# Designing a minibinder against a DUF393 domain-containing protein

The target is a DUF393 domain-containing protein from unclassified Candidatus Tectomicrobia, possibly a single domain of it: MPAPGETRPALLLWDGGCAFCRRCAAWAEARDRAGRLRALPYQEAPSPPMTDALREACARAVHLILPDGRTLRAGRAVLGVLALLGWERTAALLSLPPLVWIVEAGYRLAARNRGRLGRWLNGQGGKPA

The starting binder has 63 residues: MSEAMKEALDLLEEIIEDNPDVTEKGVDGLAIFLYILLGNSEISFFDFLYMMRKKYREVKERL

This is the structural model for those sequences.
Amino acid sequence: MPAPGETRPALLLWDGGCAFCRRCAAWAEARDRAGRLRALPYQEAPSPPMTDALREACARAVHLILPDGRTLRAGRAVLGVLALLGWERTAALLSLPPLVWIVEAGYRLAARNRGRLGRWLNGQGGKPA
Amino acid sequence: MSEAMKEALDLLEEIIEDNPDVTEKGVDGLAIFLYILLGNSEISFFDFLYMMRKKYREVKERL
């Protein structure tokens, strides 16, 4: 281990039953060169840090547990991931009202369409089917 | 009421409930964003904005 005492990665909890969510998590981990992020389906998260309340909440929205223990959810969790991937100033700006409300609206719109989005991104035009 | 209008009003309610600091000016920004993304061609933007502001006031009164 090159850096003894290095802080542990933030934990991204996503819905393992959601193909769109899986692709997003894979994208984030592939860009995480610094090892600041570990993505895990919420169904597979250990307890601790998982609790019954958090598990129920994860069914409704993505969560990001920061190394200091704070938990971000939904659009704010997405902004936290972007910050960890190197877009810290952009994420900080987007976390401010009124921009953060736009981000949360976009998140919810995408979440309502995640099944459709997942099929679209996984199918290459869908098999010629 | 169109399905796009119903979806926008439902989204607004969810956002206000999770973000109680949303202001009426913030609703104007959300209305622009949602009108564009949901493709509300059946109703003018100003009528859409009116319905969004009305929903905001209804939800804030309840909370």

The site is mostly helical, with a nonpolar stretch (target W101, I102, A105, G106 and L109) and several arginines (target R73, R76, R108 and R112). The binder meets it with helix 1, helix 2 and the loop between them. All structures and effects on binding here are computed, not measured, and each outcome reflects how a structure prediction model judges the interface.

Round 1. Binder loop residue N19 hydrogen-bonds to target R76 and rests against W101. What does N19→V do? Result: Predicted affinity falls sharply, and the binder cannot be placed reliably. Valine's side chain cannot form the hydrogen bond, which may explain the loss.

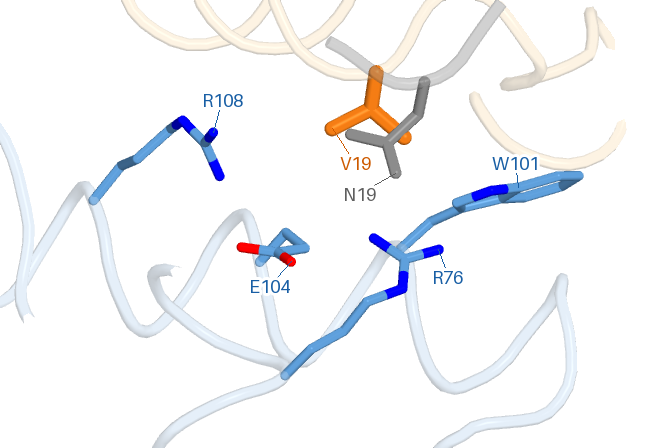
N19→V, with the old side chain in gray, the new one in orange, and target R76, W101, E104 and R108 in blue. Here and below, any dashes link polar atoms that lie close in one sampled model; a bond that most other predictions lack is treated as absent in the text.

Round 2. In the same loop, D21 lies against target W101. How does D21→Y fare? Result: The variant is a far poorer predicted binder, with no dependable docking. The loop may need a small polar residue here to hold its shape.

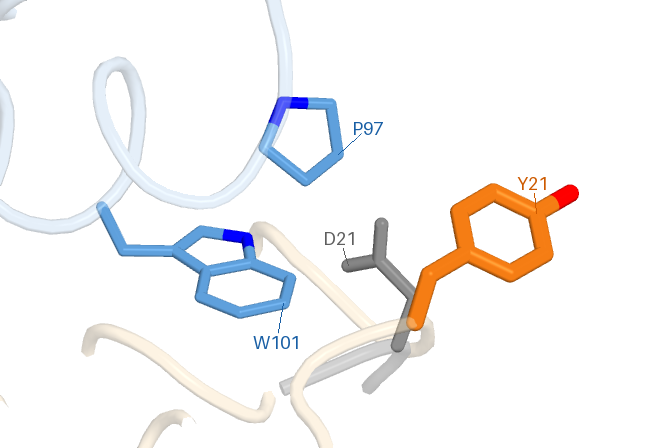
D21→Y beside target P97 and W101.

Round 3. Binder L37, in helix 2, contacts target L109. What follows from the polar mutation L37→Q? Result: Predicted affinity rises, and this variant replaces the starting design as the current lead. Q37 still meets L109, perhaps using its methylene groups while its amide faces water.

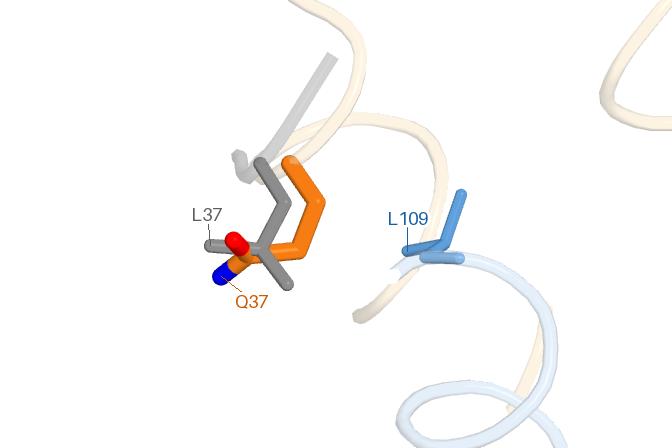
L37→Q with target L109.

Round 4. G26, in binder helix 2, only grazes target W101. What happens when G26→D adds a side chain? Result: The predicted effect is strongly negative, and the binding position becomes uncertain. There may be no room for a charged group so near the tryptophan.

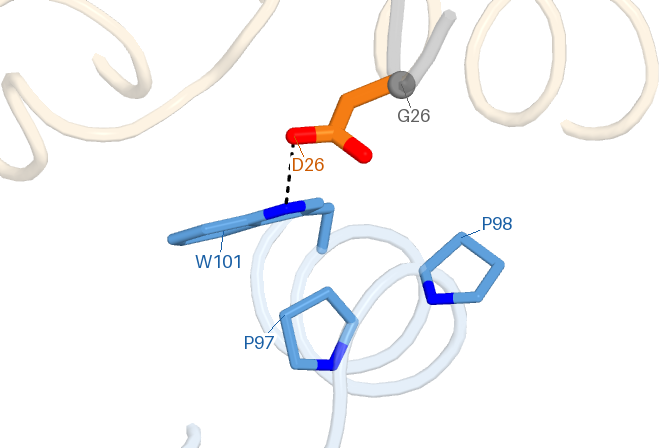
G26→D near target P97, P98 and W101.

Round 5. Binder D18, in helix 1, forms salt bridges with target R73 and R108. Does the extra methylene of D18→E matter? Result: The mutation is expected to reduce affinity. Both bridges persist, while binder E7 gains contact with target R112 and binder E14 pairs with R108, so the contacts do not explain the decline.

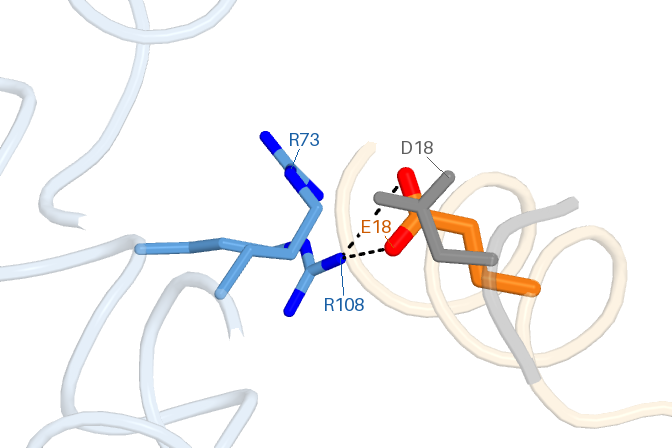
D18→E with target R73 and R108.

Round 6. L30, in binder helix 2, sits against target W101 and I102. What does the larger side chain of L30→W bring? Result: Predicted affinity falls steeply, and no trustworthy complex emerges. The indole is probably too bulky for the space that leucine fills.

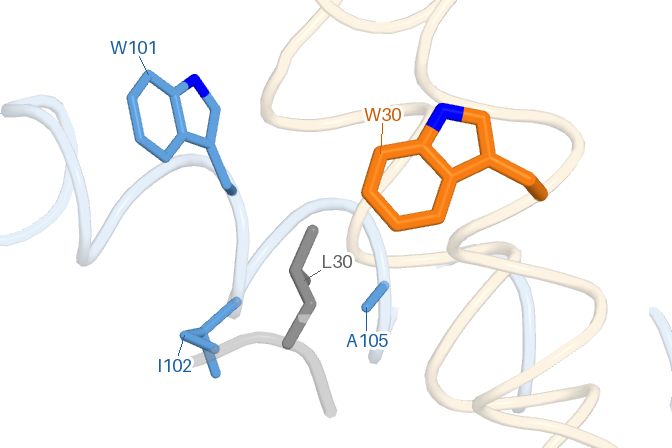
L30→W laid onto the earlier design's pose, with target W101, I102 and A105.

Round 7. Binder E7, in helix 1, brushes target L109 and R112. What about E7→Y? Result: This is a poorer predicted binder, although tyrosine makes fuller contact with both residues. Losing a negative charge near the arginine may cost more than the packing returns.

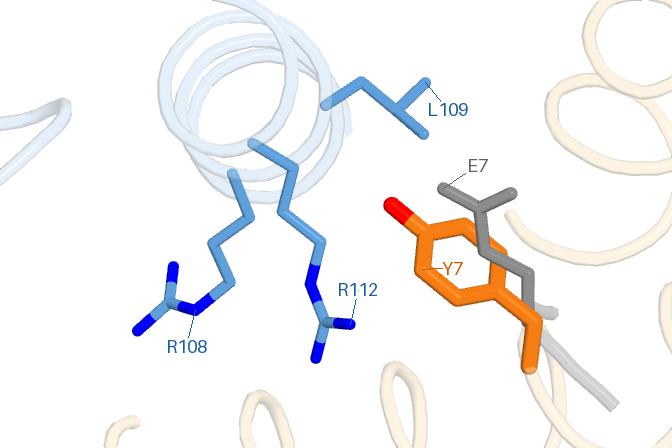
E7→Y with target R108, L109 and R112.

Round 8. One turn along, binder L11 nestles against target R108, L109 and R112. How does L11→N compare? Result: The mutation is expected to reduce affinity greatly, and the model finds no convincing placement. A short polar amide is likely a poor substitute for leucine against L109 and the arginines' hydrocarbon stems.

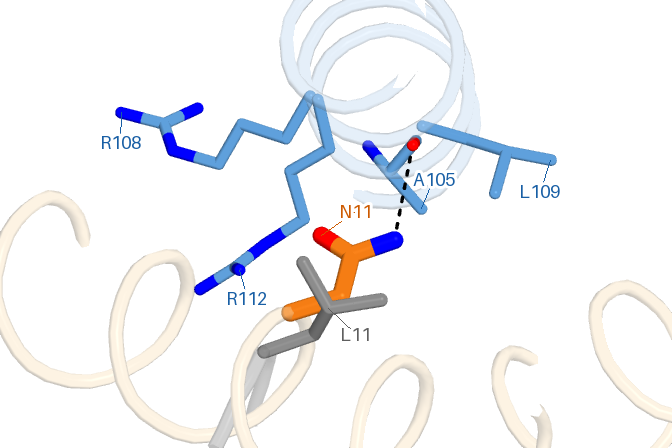
L11→N among target A105, R108, L109 and R112.

Round 9. Binder D10, in helix 1, just reaches target R112, while L34, in helix 2, leans on target L109. What comes of D10→W/L34→Q? Result: The predicted effect is strongly negative, leaving the docking unresolved. Either the lost charge or the reduced nonpolar cover on L109 could be responsible, but neither mutation is tested alone.

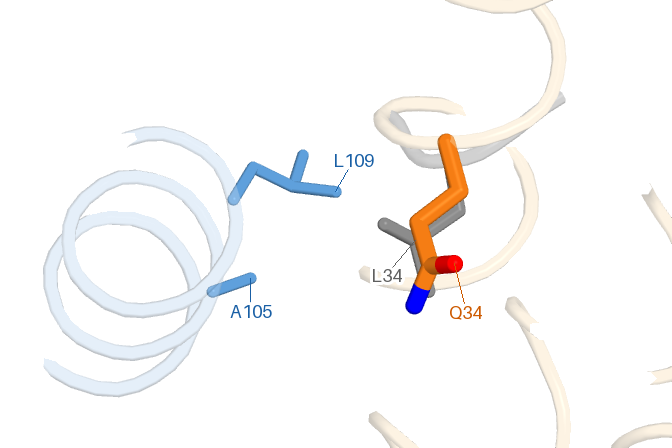
L34→Q with target A105 and L109.

Round 10. Binder I15, in helix 1, contacts target A105 and R108, and loop residue N19 engages target R76 and W101. What if I15→W/N19→H puts rings at both positions? Result: The variant is a much poorer predicted binder, without a reliable binding position. Crowding at 15 and a disturbed hydrogen bond at 19 are both plausible, and their effects cannot be separated.

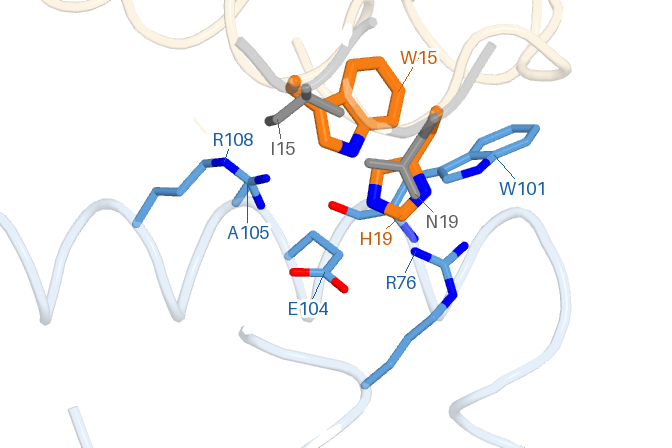
I15→W/N19→H laid onto the earlier design's pose, with target R76, W101, E104, A105 and R108.

Round 11. I32, in binder helix 2, has no consistent contact with the target. What does I32→K do? Result: The mutation is expected to enhance affinity, and it joins Q37 in the current lead. K32 makes no lasting contact either, so the interface offers no explanation. Lysine may simply suit the binder's own fold or surface better.

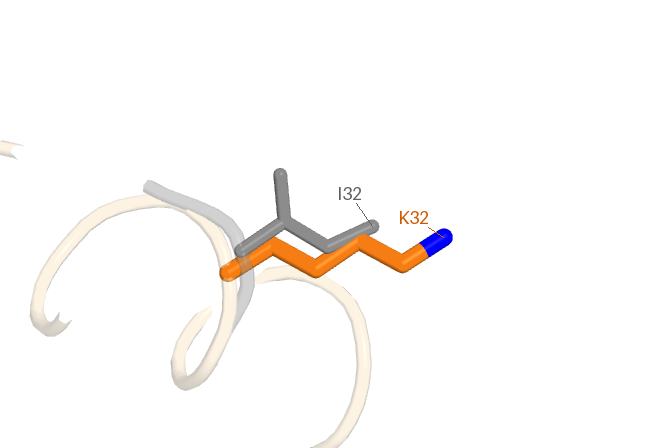
I32→K, with no target residue near enough to draw.

Round 12. Binder loop residue T23 lightly touches target W101. How does T23→F fare? Result: Predicted affinity falls. Phenylalanine does settle against W101, but the loop may be better served by a small polar threonine.

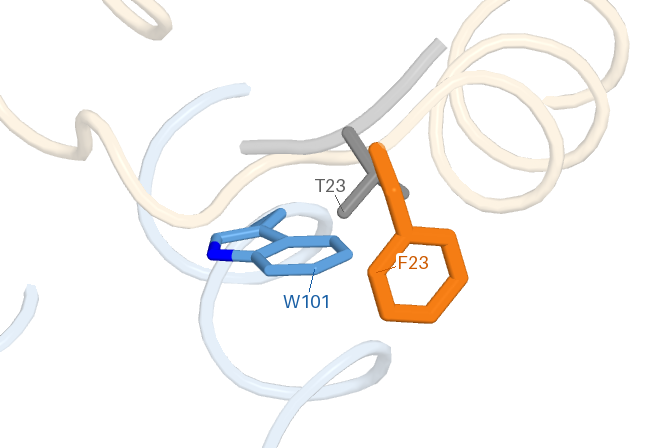
T23→F beside target W101.

Round 13. Binder L11 lies against target R108, L109 and R112, and G29, in helix 2, skims target I102. What is the effect of L11→I/G29→D? Result: The variant is a better predicted binder and becomes the current lead. I11 keeps leucine's contacts and adds target A105, D29 brushes target P98 and I102, and binder I15 now reaches target E104. Helix 1 may fit more snugly, though neither mutation can be credited alone.

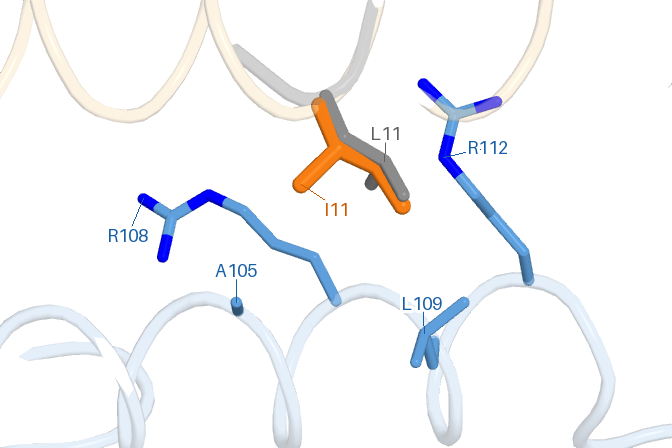
L11→I among target A105, R108, L109 and R112.

Round 14. Binder N40, in the loop after helix 2, makes no sustained target contact. What happens with N40→I? Result: Predicted affinity is essentially unchanged, and the current lead keeps N40. Isoleucine does not engage the target either, which probably explains the indifference.

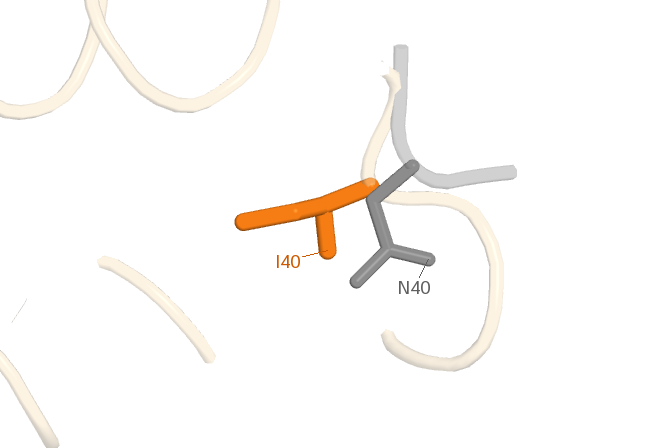
N40→I, with no target residue close enough to show.

Round 15. Binder T23 has only a glancing contact with target W101. What does the flexible side chain of T23→M do? Result: The predicted effect is negative. Methionine scarcely meets W101, while binder D21 loses its contact with W101 and binder L30 loses target I102. As with phenylalanine, a larger nonpolar residue may unsettle the loop.

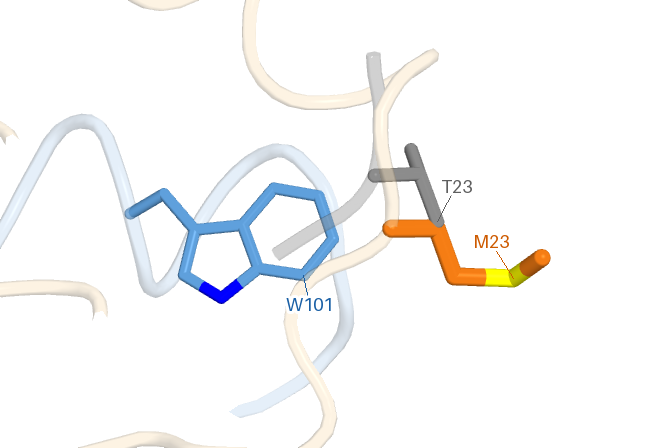
T23→M beside target W101.

Round 16. Binder D18 pairs with target R73 and R108. What if D18→N keeps its size but removes its charge? Result: Predicted affinity falls. Both salt bridges vanish, leaving a faint contact with R73, and binder I15 loses target R108. Charge seems to matter, and the earlier glutamate result suggests that length does too.

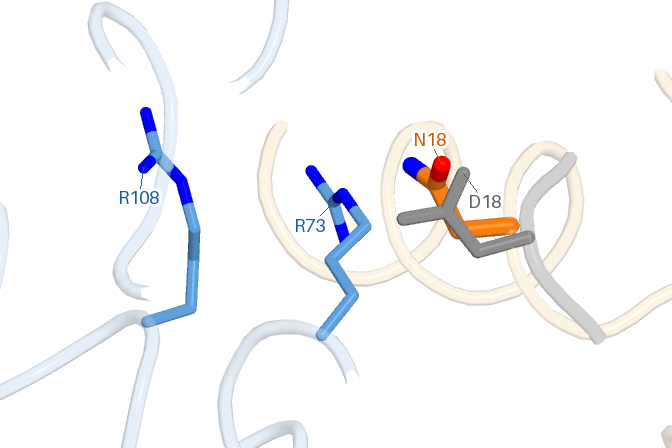
D18→N with target R73 and R108.

Round 17. Binder D10 sits at the fringe of target R112. What does the longer reach of D10→E change? Result: The predicted effect is about neutral, so the current lead keeps D10. E10 forms a salt bridge with R112, which may add little because binder E14 already pairs with that arginine.

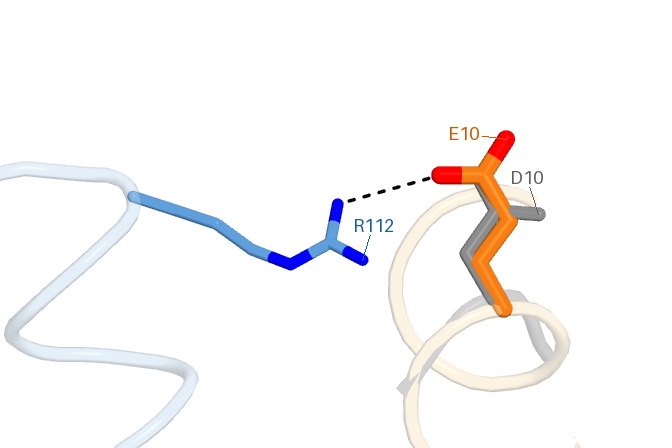
D10→E with target R112.

The best design overall comes from round 13 and carries L11→I/G29→D/I32→K/L37→Q. It is a far better predicted binder than the starting design, and its interface is modelled with confidence.

Its sequence is: MSEAMKEALDILEEIIEDNPDVTEKGVDDLAKFLYIQLGNSEISFFDFLYMMRKKYREVKERL

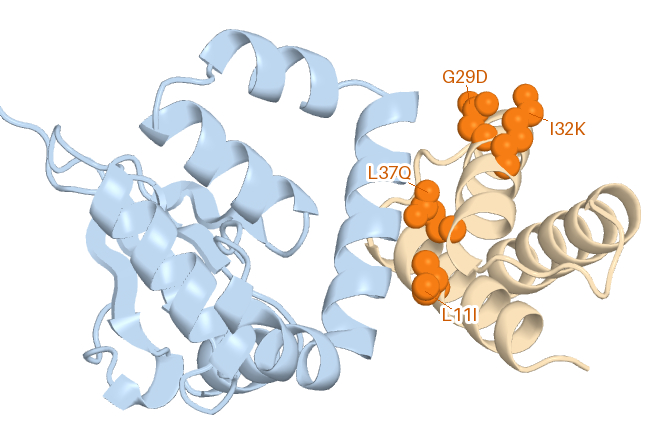
The whole final complex, with the target in pale blue, the binder in pale orange, and side chains that differ from the start as orange spheres.

So what does this target want from a binder? The predictions favor a nonpolar core of contacts: binder I11 and I15 against target A105 and R108, L30 against W101 and I102, and F33, L34 and L38 around L109, where glutamine is preferred to leucine at binder position 37. Polar groups address the arginines, with binder E14 pairing with target R108 and R112, a short acidic D18 with R73 and R108, and N19 hydrogen-bonding to R76. Binder D21 and V22 cover target W101. Lysine is favored at binder position 32 despite making no regular contact, while D29 is supported only together with I11.

Within the binder, the predictions argue against asparagine at 11, a longer or neutral residue at 18, valine at 19, aspartate at 26, and bulkier side chains at 7, 21, 23 and 30. They also caution against judging by contacts alone, since the added ones from Y7, E10 and F23 bring no gain in predicted affinity.